# Reading a minibinder's interface with a universal stress protein

The binder covers a mostly helical surface of a universal stress protein from Oceanospirillaceae, where hydrophobic side chains lie among histidines and glutamates, beside a loop. It is a 63-residue minibinder that reaches this surface with its third and fourth helices.

Target sequence: MVPEIKTILYISDIEKGSRPAFRSAVSLATAHQARIVFLHVVEPLHTNAVNIVRNIIGRDELHALHQEGLEHIKATMRERIDRFWKEESLPDGQPLSPANLDYRVHEGIVWEEVQDTVEEVSADLIVMGCRRHHKLNTLGSIAHSILNHSHIPVHIVPL

Starting binder: MIDLDEMLKNEDFAQEFFEAAAENKNPEEFIKELFKKSKKHKKKYRKALFLFIRFLAKKLPKQ

Predicted complex (target, then binder):
């Protein structure tokens, strides 16, 4: 019996040139009548950076600035995905509708946040882009870490 | 003087601008400048401050 794909976790970056990975996620979701959960992971500031900035602007202000920044990232992600959906003339019906998409922004270690989200949404497949680096054609560190820790299939789209 | 309107139009330009600022200015003084201006022009300078802090974090040694 072939495993059923009901929920696809798409690891979104908000950089330019990610459209092919987005297309693959939507194509796979359409073919399987699956829903898509869009996840972006923001890496936290390390201790040295936090200490420097906190000493300059204060603890409360750094916290407020950080929360505002995370909300800005989430809004940017929604705006970018909404634009892609419209420009690609993608389906607007169940299960895939831009009005019903699940968007998440988490701060943390990428592979940990990805695994936590896989469990939370019961994802069956991870879809992500991977930027090719010049002539070495080396798999990026993020894709490598996700593959090393994933217990479900990972669909990697070259960008 | 920072031309934030130009910087915010183009992410590649923002990266180059931040690298120049980090090499030619005291990064702490640049953070103080952005923070002070953010009290007058909140949205634009708070966004710039958030982006610069994360850029600077990538340049600092982890410890």
């Amino acid at each position: 019996m072939v495993p059923e794909i009901k929920t696809i976790l798409y690891i979104s970056d908000i950089e330019k040139g990610s459209r092919p990975a987005f297309r693959s996620a939507v194509s796979l979701a359409t073919a399987h009548q699956a829903r898509i959960v869009f996840l972006h992971v923001v890496e936290p500031l390390h201790t040295n950076a936090v200490n420097i900035v906190r000493n300059i602007i204060g603890r409360d202000e750094l916290h407020a600035l950080h929360q505002e920044g995370l909300e800005h990232i989430k809004a940017t992600m929604r705006e970018r995905i909404d634009r892609f959906w419209k420009e690609e003339s993608l389906p607007d019906g169940q299960p895939l509708s831009p009005a019903n998409l699940d968007y998440r922004v988490h701060e943390g270690i990428v592979w940990e946040e990805v695994q936590d989200t896989v469990e939370e949404v019961s994802a069956d497949l991870i879809v992500m882009g991977c930027r090719r680096h010049h002539k070495l054609n080396t798999l990026g560190s993020i894709a490598h870490s996700i593959l090393n820790h994933s217990h479900i299939p990972v669909h990697i789209v070259p960008l | 003087m920072i031309d934030l309107d130009e910087m915010l139009k183009n992410e590649d330009f923002a990266q180059e601008f931040f690298e120049a600022a980090a090499e030619n200015k005291n990064p702490e003084e640049f953070i103080k400048e952005l923070f002070k201006k953010s009290k007058k022009h909140k949205k634009k300078y708070r966004k710039a401050l958030f982006l610069f802090i994360r850029f600077l974090a990538k340049k600092l040694p982890k410890q």

All structures and effects here come from computer prediction, and binding was never measured. Each variant swaps binder residues in the reference, the best design so far.

## The loop and the histidines

Binder Ile53 rests on target Leu45 and Val53, while binder Ala57 hydrogen-bonds through its backbone to target His46. What follows from Ile53Leu with Ala57Thr?

Result: Predicted affinity increases, and both swaps are kept. Leu53 adds target Ala49; Thr57 lies against target Leu45 and His46, bonding to the latter's backbone. Together they probably fit the loop more closely.

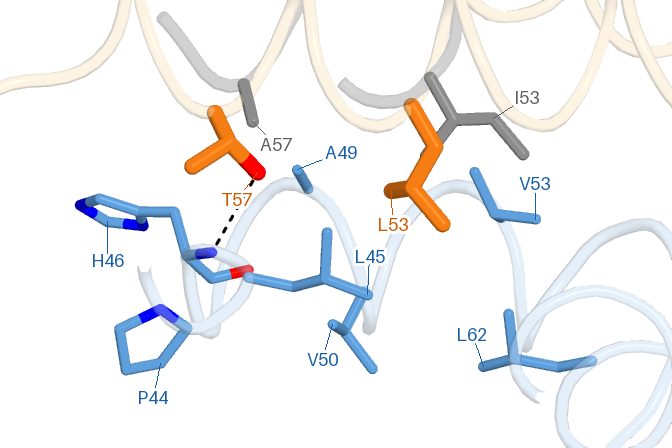
Ile53Leu and Ala57Thr near target Leu45, His46, Ala49 and Val53, with old side chains gray, new ones orange and target residues blue. Throughout, dashed lines are the polar contacts of just the one model drawn; the description keeps to bonds found in a majority of the models.

Binder Lys47 leans on target His72, and binder Pro61 makes a backbone hydrogen bond to target His46. How do Lys47Leu and Pro61Asn fare?

Result: The pair is predicted to stabilize the complex and joins the reference. Leu47 still meets target His72, while Asn61 only grazes target Glu43 and His46. These contacts leave the gain unexplained.

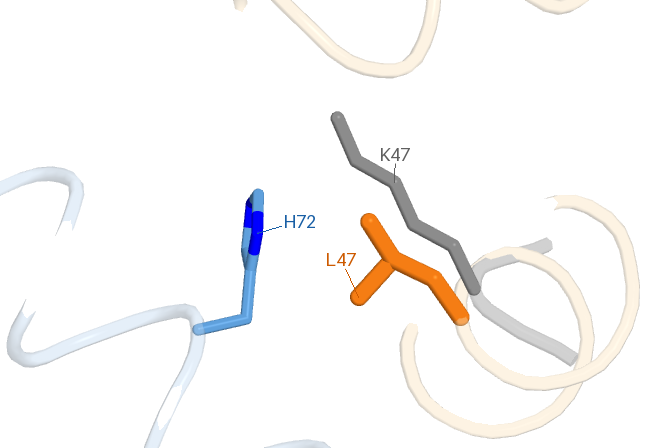
Lys47Leu beside target His72.

## The central helical face

Binder Arg46 forms salt bridges with target Glu61 and Glu68 and lies against target Leu65. What does Arg46Phe do?

Result: Predicted affinity is essentially unchanged, so the reference stays. Phe46 contacts target Glu61, Ala64 and Leu65. Either this packing replaces the salt bridges, or they contribute little.

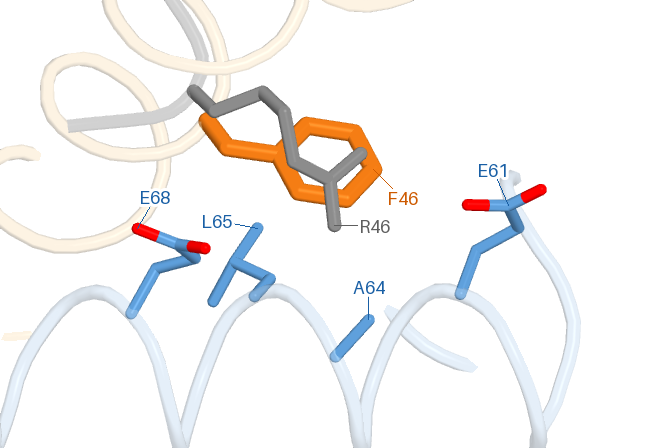
Arg46Phe with target Glu61, Ala64, Leu65 and Glu68.

Binder Leu49 sits against target Ile57 and Leu65. What happens with Leu49Trp?

Result: Predicted affinity decreases sharply. Trp49 adds target Val53, but binder Glu28 and Lys32 lose target Ile56, and binder Phe35 loses target Glu61. The bulky ring probably displaces the third helix.

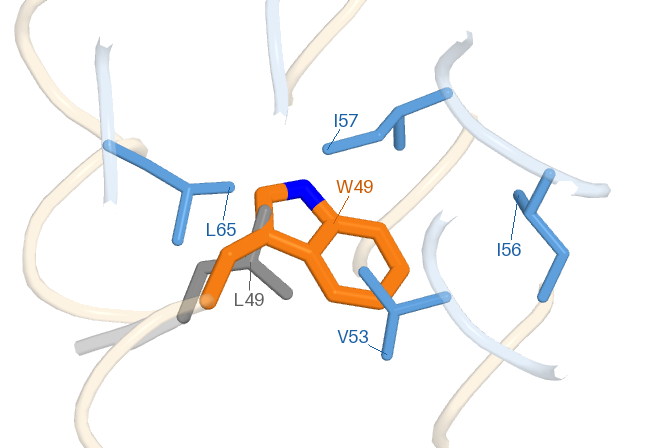
Leu49Trp among target Val53, Ile56, Ile57 and Leu65.

Binder Phe50 covers target Leu65, His66, Gly69 and Ile73; binder Leu51 has no lasting contact; binder Leu60 meets target His46, Asn48 and Ala49. What comes of Phe50Trp, Leu51Tyr and Leu60Phe?

Result: Predicted affinity increases, and all three carry forward. Trp50 adds a hydrogen bond to target His66, Tyr51 brushes target His72 and Ile73, and Phe60 reaches target Ile52. Broader aromatic coverage may help, though no swap can be credited alone.

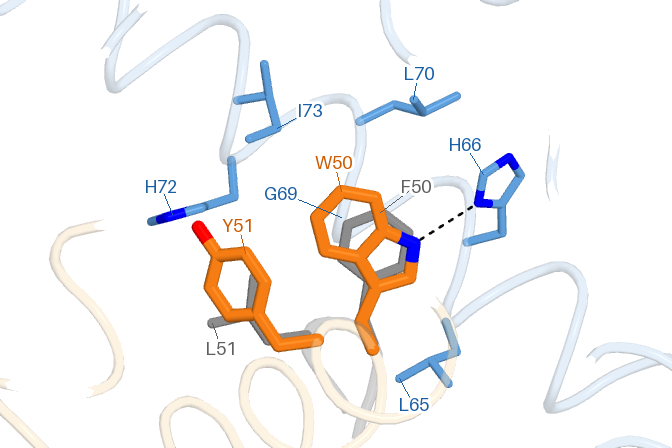
Phe50Trp and Leu51Tyr near target Leu65, His66, Gly69, His72 and Ile73.

Binder Asp12 lies near the like-charged target Glu15, binder Ile31 on target Val53 and Ile56, and binder Leu47 on target His72. How does the complex respond to Asp12Asn, Ile31Met and Leu47Tyr?

Result: The set is predicted to destabilize it strongly. The charge repulsion disappears and Met31 and Tyr47 keep the old partners, but binder Trp50 loses target Leu65 and its bond to target His66. The new shapes may disturb neighboring packing.

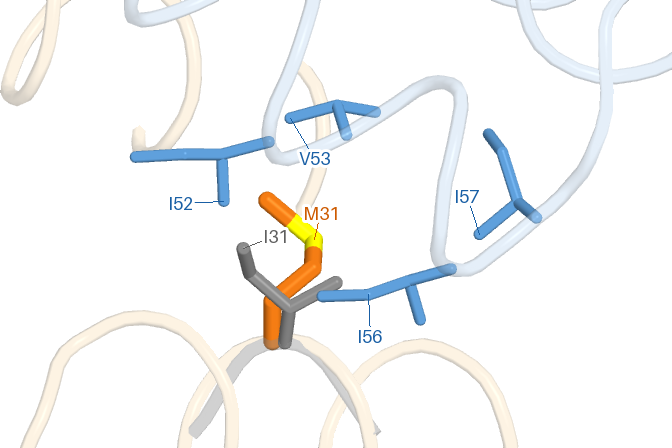
Ile31Met with target Ile52, Val53, Ile56 and Ile57.

Binder Leu8 has no regular partner, whereas binder Trp50 spans target Leu65, His66, Gly69 and Ile73. What is the effect of Leu8His with Trp50Leu?

Result: Predicted affinity decreases. His8 just reaches target His72. Leu50 touches target Leu65, Glu68 and Gly69 but loses His66 and Ile73, suggesting that it is too small for this patch.

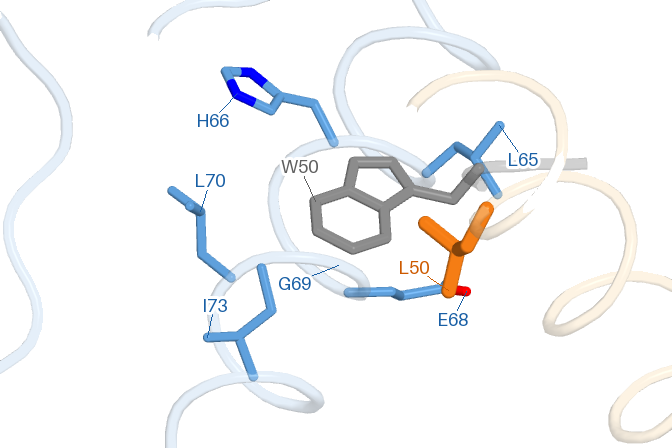
Trp50Leu near target Leu65, His66, Glu68, Gly69 and Ile73.

Binder Arg46 pairs with target Glu61 and Glu68, binder Trp50 bonds to target His66, and binder Phe60 extends to target Ile52. What about Arg46His, Trp50Phe and Phe60Leu?

Result: Predicted affinity holds about level, and the reference stands. His46 hydrogen-bonds to both glutamates, Phe50 keeps the packing without the hydrogen bond, and Leu60 gives up target Ile52. A ring at binder position 50 may matter more than that bond.

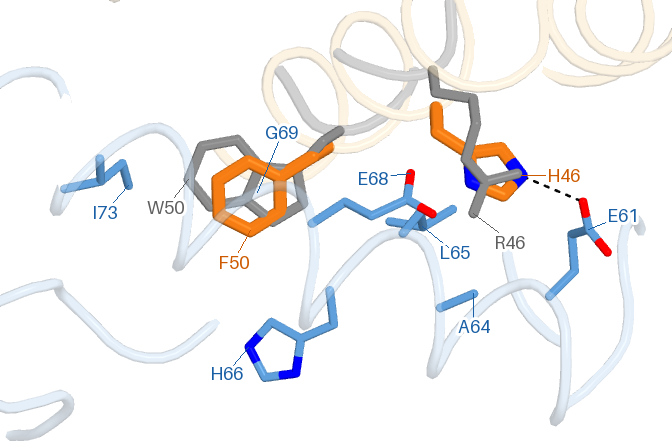
Trp50Phe and Arg46His with target Glu61, Leu65, His66, Glu68, Gly69 and Ile73.

Binder Asp12 is near target Glu15, binder Arg46 bridges target Glu61 and Glu68, and binder Arg54 skims target Val42, Glu43 and Leu45. Where do Asp12Glu, Arg46Ala and Arg54Leu lead?

Result: This variant is predicted to destabilize the complex. Glu12 has no stable contact, Ala46 scarcely reaches target Leu65 and Glu68, and Leu54 only grazes target Leu45. Thinner coverage is a possible cause.

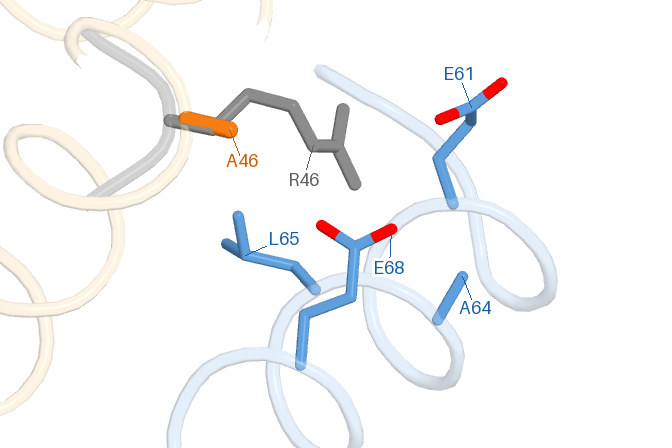
Arg46Ala facing target Glu61, Ala64, Leu65 and Glu68.

Binder Trp50 lies across target Leu65, His66, Gly69 and Ile73, and binder Asn61 brushes target Glu43 and His46. What do Trp50Thr and Asn61Ser bring?

Result: A decrease in predicted affinity. Thr50 retains only target Leu65 and Gly69, and Ser61 skims target His46. As with leucine, the smaller side chain at 50 probably leaves the patch underfilled.

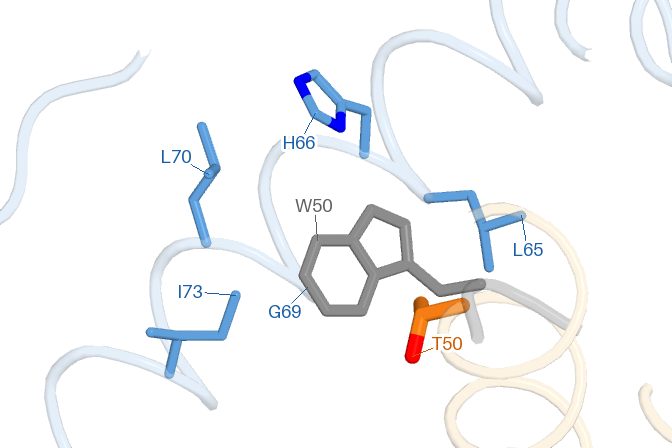
Trp50Thr near target Leu65, His66, Gly69 and Ile73.

## The flanks of the interface

Binder Leu47 contacts target His72, binder Tyr51 grazes target His72 and Ile73, and binder Leu56 rests on target Ala49. How do Leu47Thr, Tyr51Gln and Leu56Phe perform?

Result: Predicted affinity decreases steeply. Thr47 keeps its partner, Gln51 loses contact, and Phe56 adds target Ile52 and Val53. Binder Trp50 loses its hydrogen bond. Crowding by Phe56 or loss of the tyrosine ring could contribute.

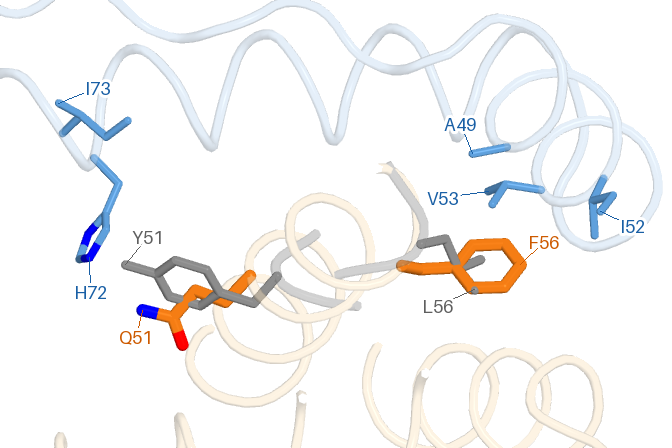
Leu56Phe and Tyr51Gln with target Ala49, Ile52, Val53, His72 and Ile73.

Binder Phe30, in the third helix, makes no sustained contact with the target. What does Phe30Ile do?

Result: The swap is predicted to stabilize the complex and is adopted. Ile30 also stays clear of the target, but neighboring binder Ile31 gains target Ile52. Repacking within the binder may seat this helix better.

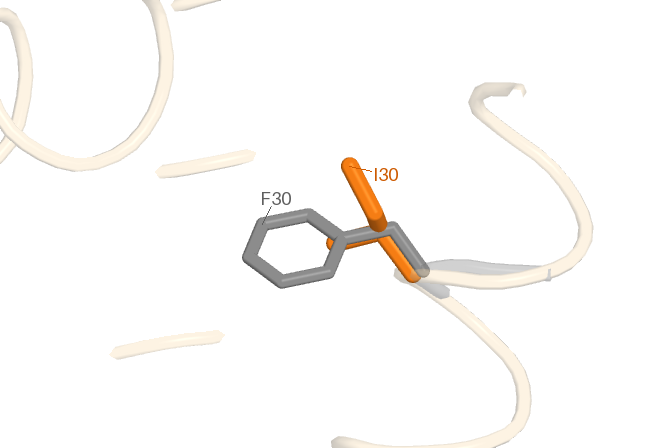
Phe30Ile, with no target residue near enough to draw.

Binder Phe35 lies on target Ile57 and Glu61, and binder Leu47 on target His72. What follows from Phe35Met with Leu47Asn?

Result: Predicted affinity decreases. Met35 merely brushes target Ile56, Asn47 loses contact, and binder Ile31 lets go of target Ile52. Lost packing on both flanks is the likely cause.

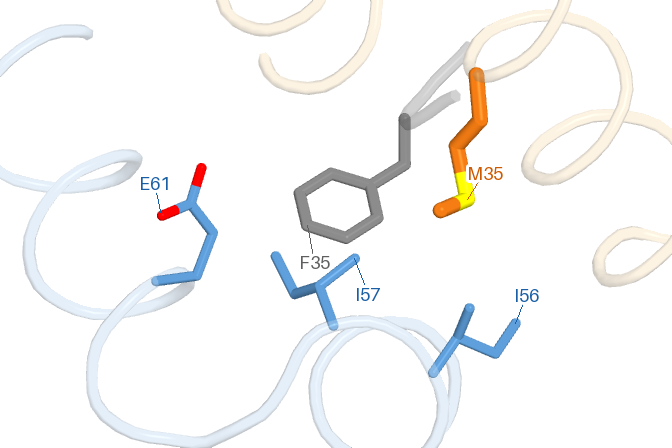
Phe35Met near target Ile56, Ile57 and Glu61.

## Charged and polar neighbors

Binder Lys32 leans on target Ile56, and binder Thr57 fits against target Leu45 and His46. How do Lys32Met and Thr57Arg fare?

Result: Together they are predicted to destabilize the complex severely. Met32 keeps its partner. Arg57 gains a salt bridge to target Glu43, but loses target Leu45 and moves its backbone-directed hydrogen bond from target His46 to Pro44. Arginine may be too long to nestle here.

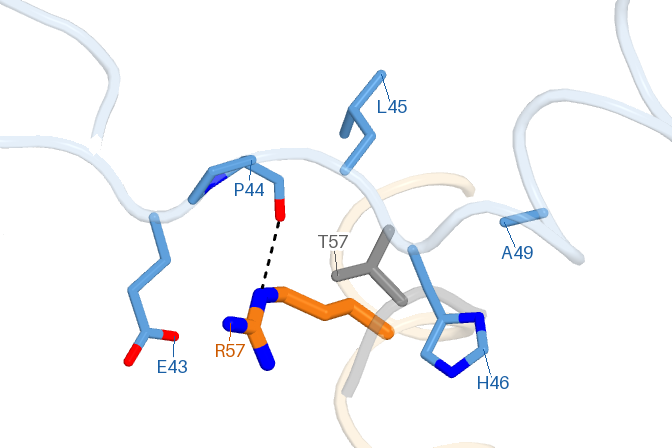
Thr57Arg with target Glu43, Pro44, Leu45 and His46.

Binder Arg46 pairs with target Glu61 and Glu68, while binder Lys58 lightly touches target Glu43. What happens with Arg46Glu and Lys58Ser?

Result: Predicted affinity hardly moves, and the reference is retained. Glu46 sits near both like-charged glutamates, Ser58 loses contact, and binder Trp50 loses its hydrogen bond. Charge at position 46 appears to matter little, perhaps because water screens it.

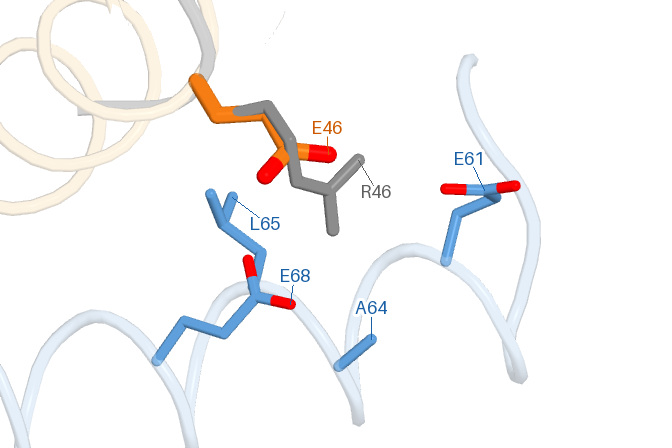
Arg46Glu facing target Glu61, Ala64, Leu65 and Glu68.

Binder Arg46 contacts target Glu61, Leu65 and Glu68, and binder Leu56 covers target Ala49. What comes of Arg46Leu with Leu56Asn?

Result: There is a large decrease in predicted affinity. Leu46 meets target Ala64 and Leu65, Asn56 loses contact, and binder Ile31 loses target Ile52 and Val53. Since position 46 tolerates phenylalanine, the polar Asn56 is the likelier cause, though it is not tested alone.

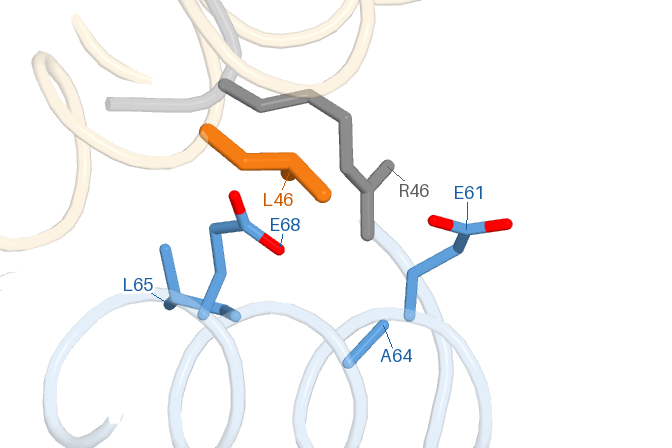
Arg46Leu with target Glu61, Ala64, Leu65 and Glu68.

Binder Thr57 holds target Leu45 and His46, and binder Phe60 covers target His46, Asn48, Ala49 and Ile52. What is the effect of Thr57Tyr with Phe60Ser?

Result: Predicted affinity decreases greatly. The binder shifts on the target, with Tyr57 against target Glu43 and Thr47, and Ser60 just grazing target Thr47. Added bulk at 57 and lost packing at 60 probably undo the fit to the loop.

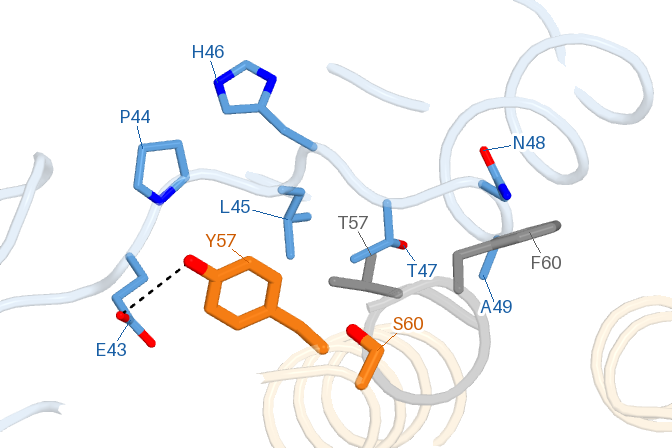
Thr57Tyr and Phe60Ser near target Glu43, Leu45, His46, Thr47, Asn48 and Ala49.

## What this target wants

The best design is the Phe30Ile variant, which also carries Lys47Leu, Phe50Trp, Leu51Tyr, Ile53Leu, Ala57Thr, Leu60Phe and Pro61Asn. Its predicted affinity is far above that of the starting binder, and its interface is modelled with confidence.

Final binder: MIDLDEMLKNEDFAQEFFEAAAENKNPEEIIKELFKKSKKHKKKYRLALWYFLRFLTKKFNKQ

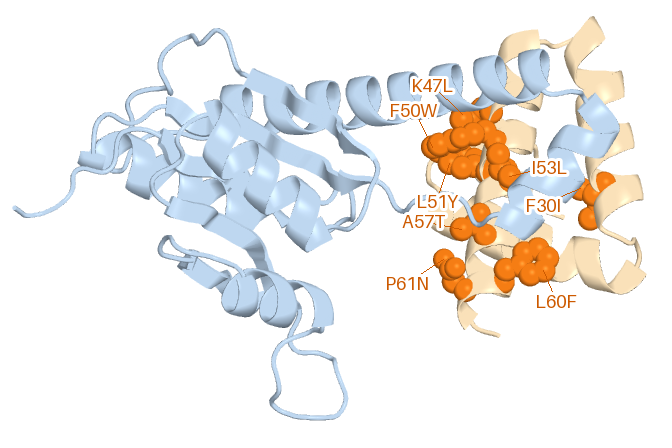
The final complex, with the target pale blue, the binder pale orange and side chains changed from the start as orange spheres.

The predictions favor well-fitted hydrophobic packing, led by the binder's fourth helix. Position 50 suits an aromatic ring over target Leu65, His66, Gly69 and Ile73. Leucines suit 49, 53 and 56, facing target Leu65, Val53 and Ala49. At the target's Leu45 and His46, a compact threonine suits binder position 57, with phenylalanine or leucine alongside at 60. Binder Leu47 and Tyr51 meet target His72, the tyrosine through a hydrogen bond in the final model.

In the third helix, the models favor Ile31 and Phe35 against the target's Ile52 to Ile57 stretch, supported by Ile30. Binder position 46 accepts varied chemistry despite the nearby glutamates.

The predictions argue against tryptophan at binder position 49. Less firmly, because these swaps came in combinations, they disfavor small side chains at 50, long or bulky ones at 57, replacing Leu56, and small polar residues at 60.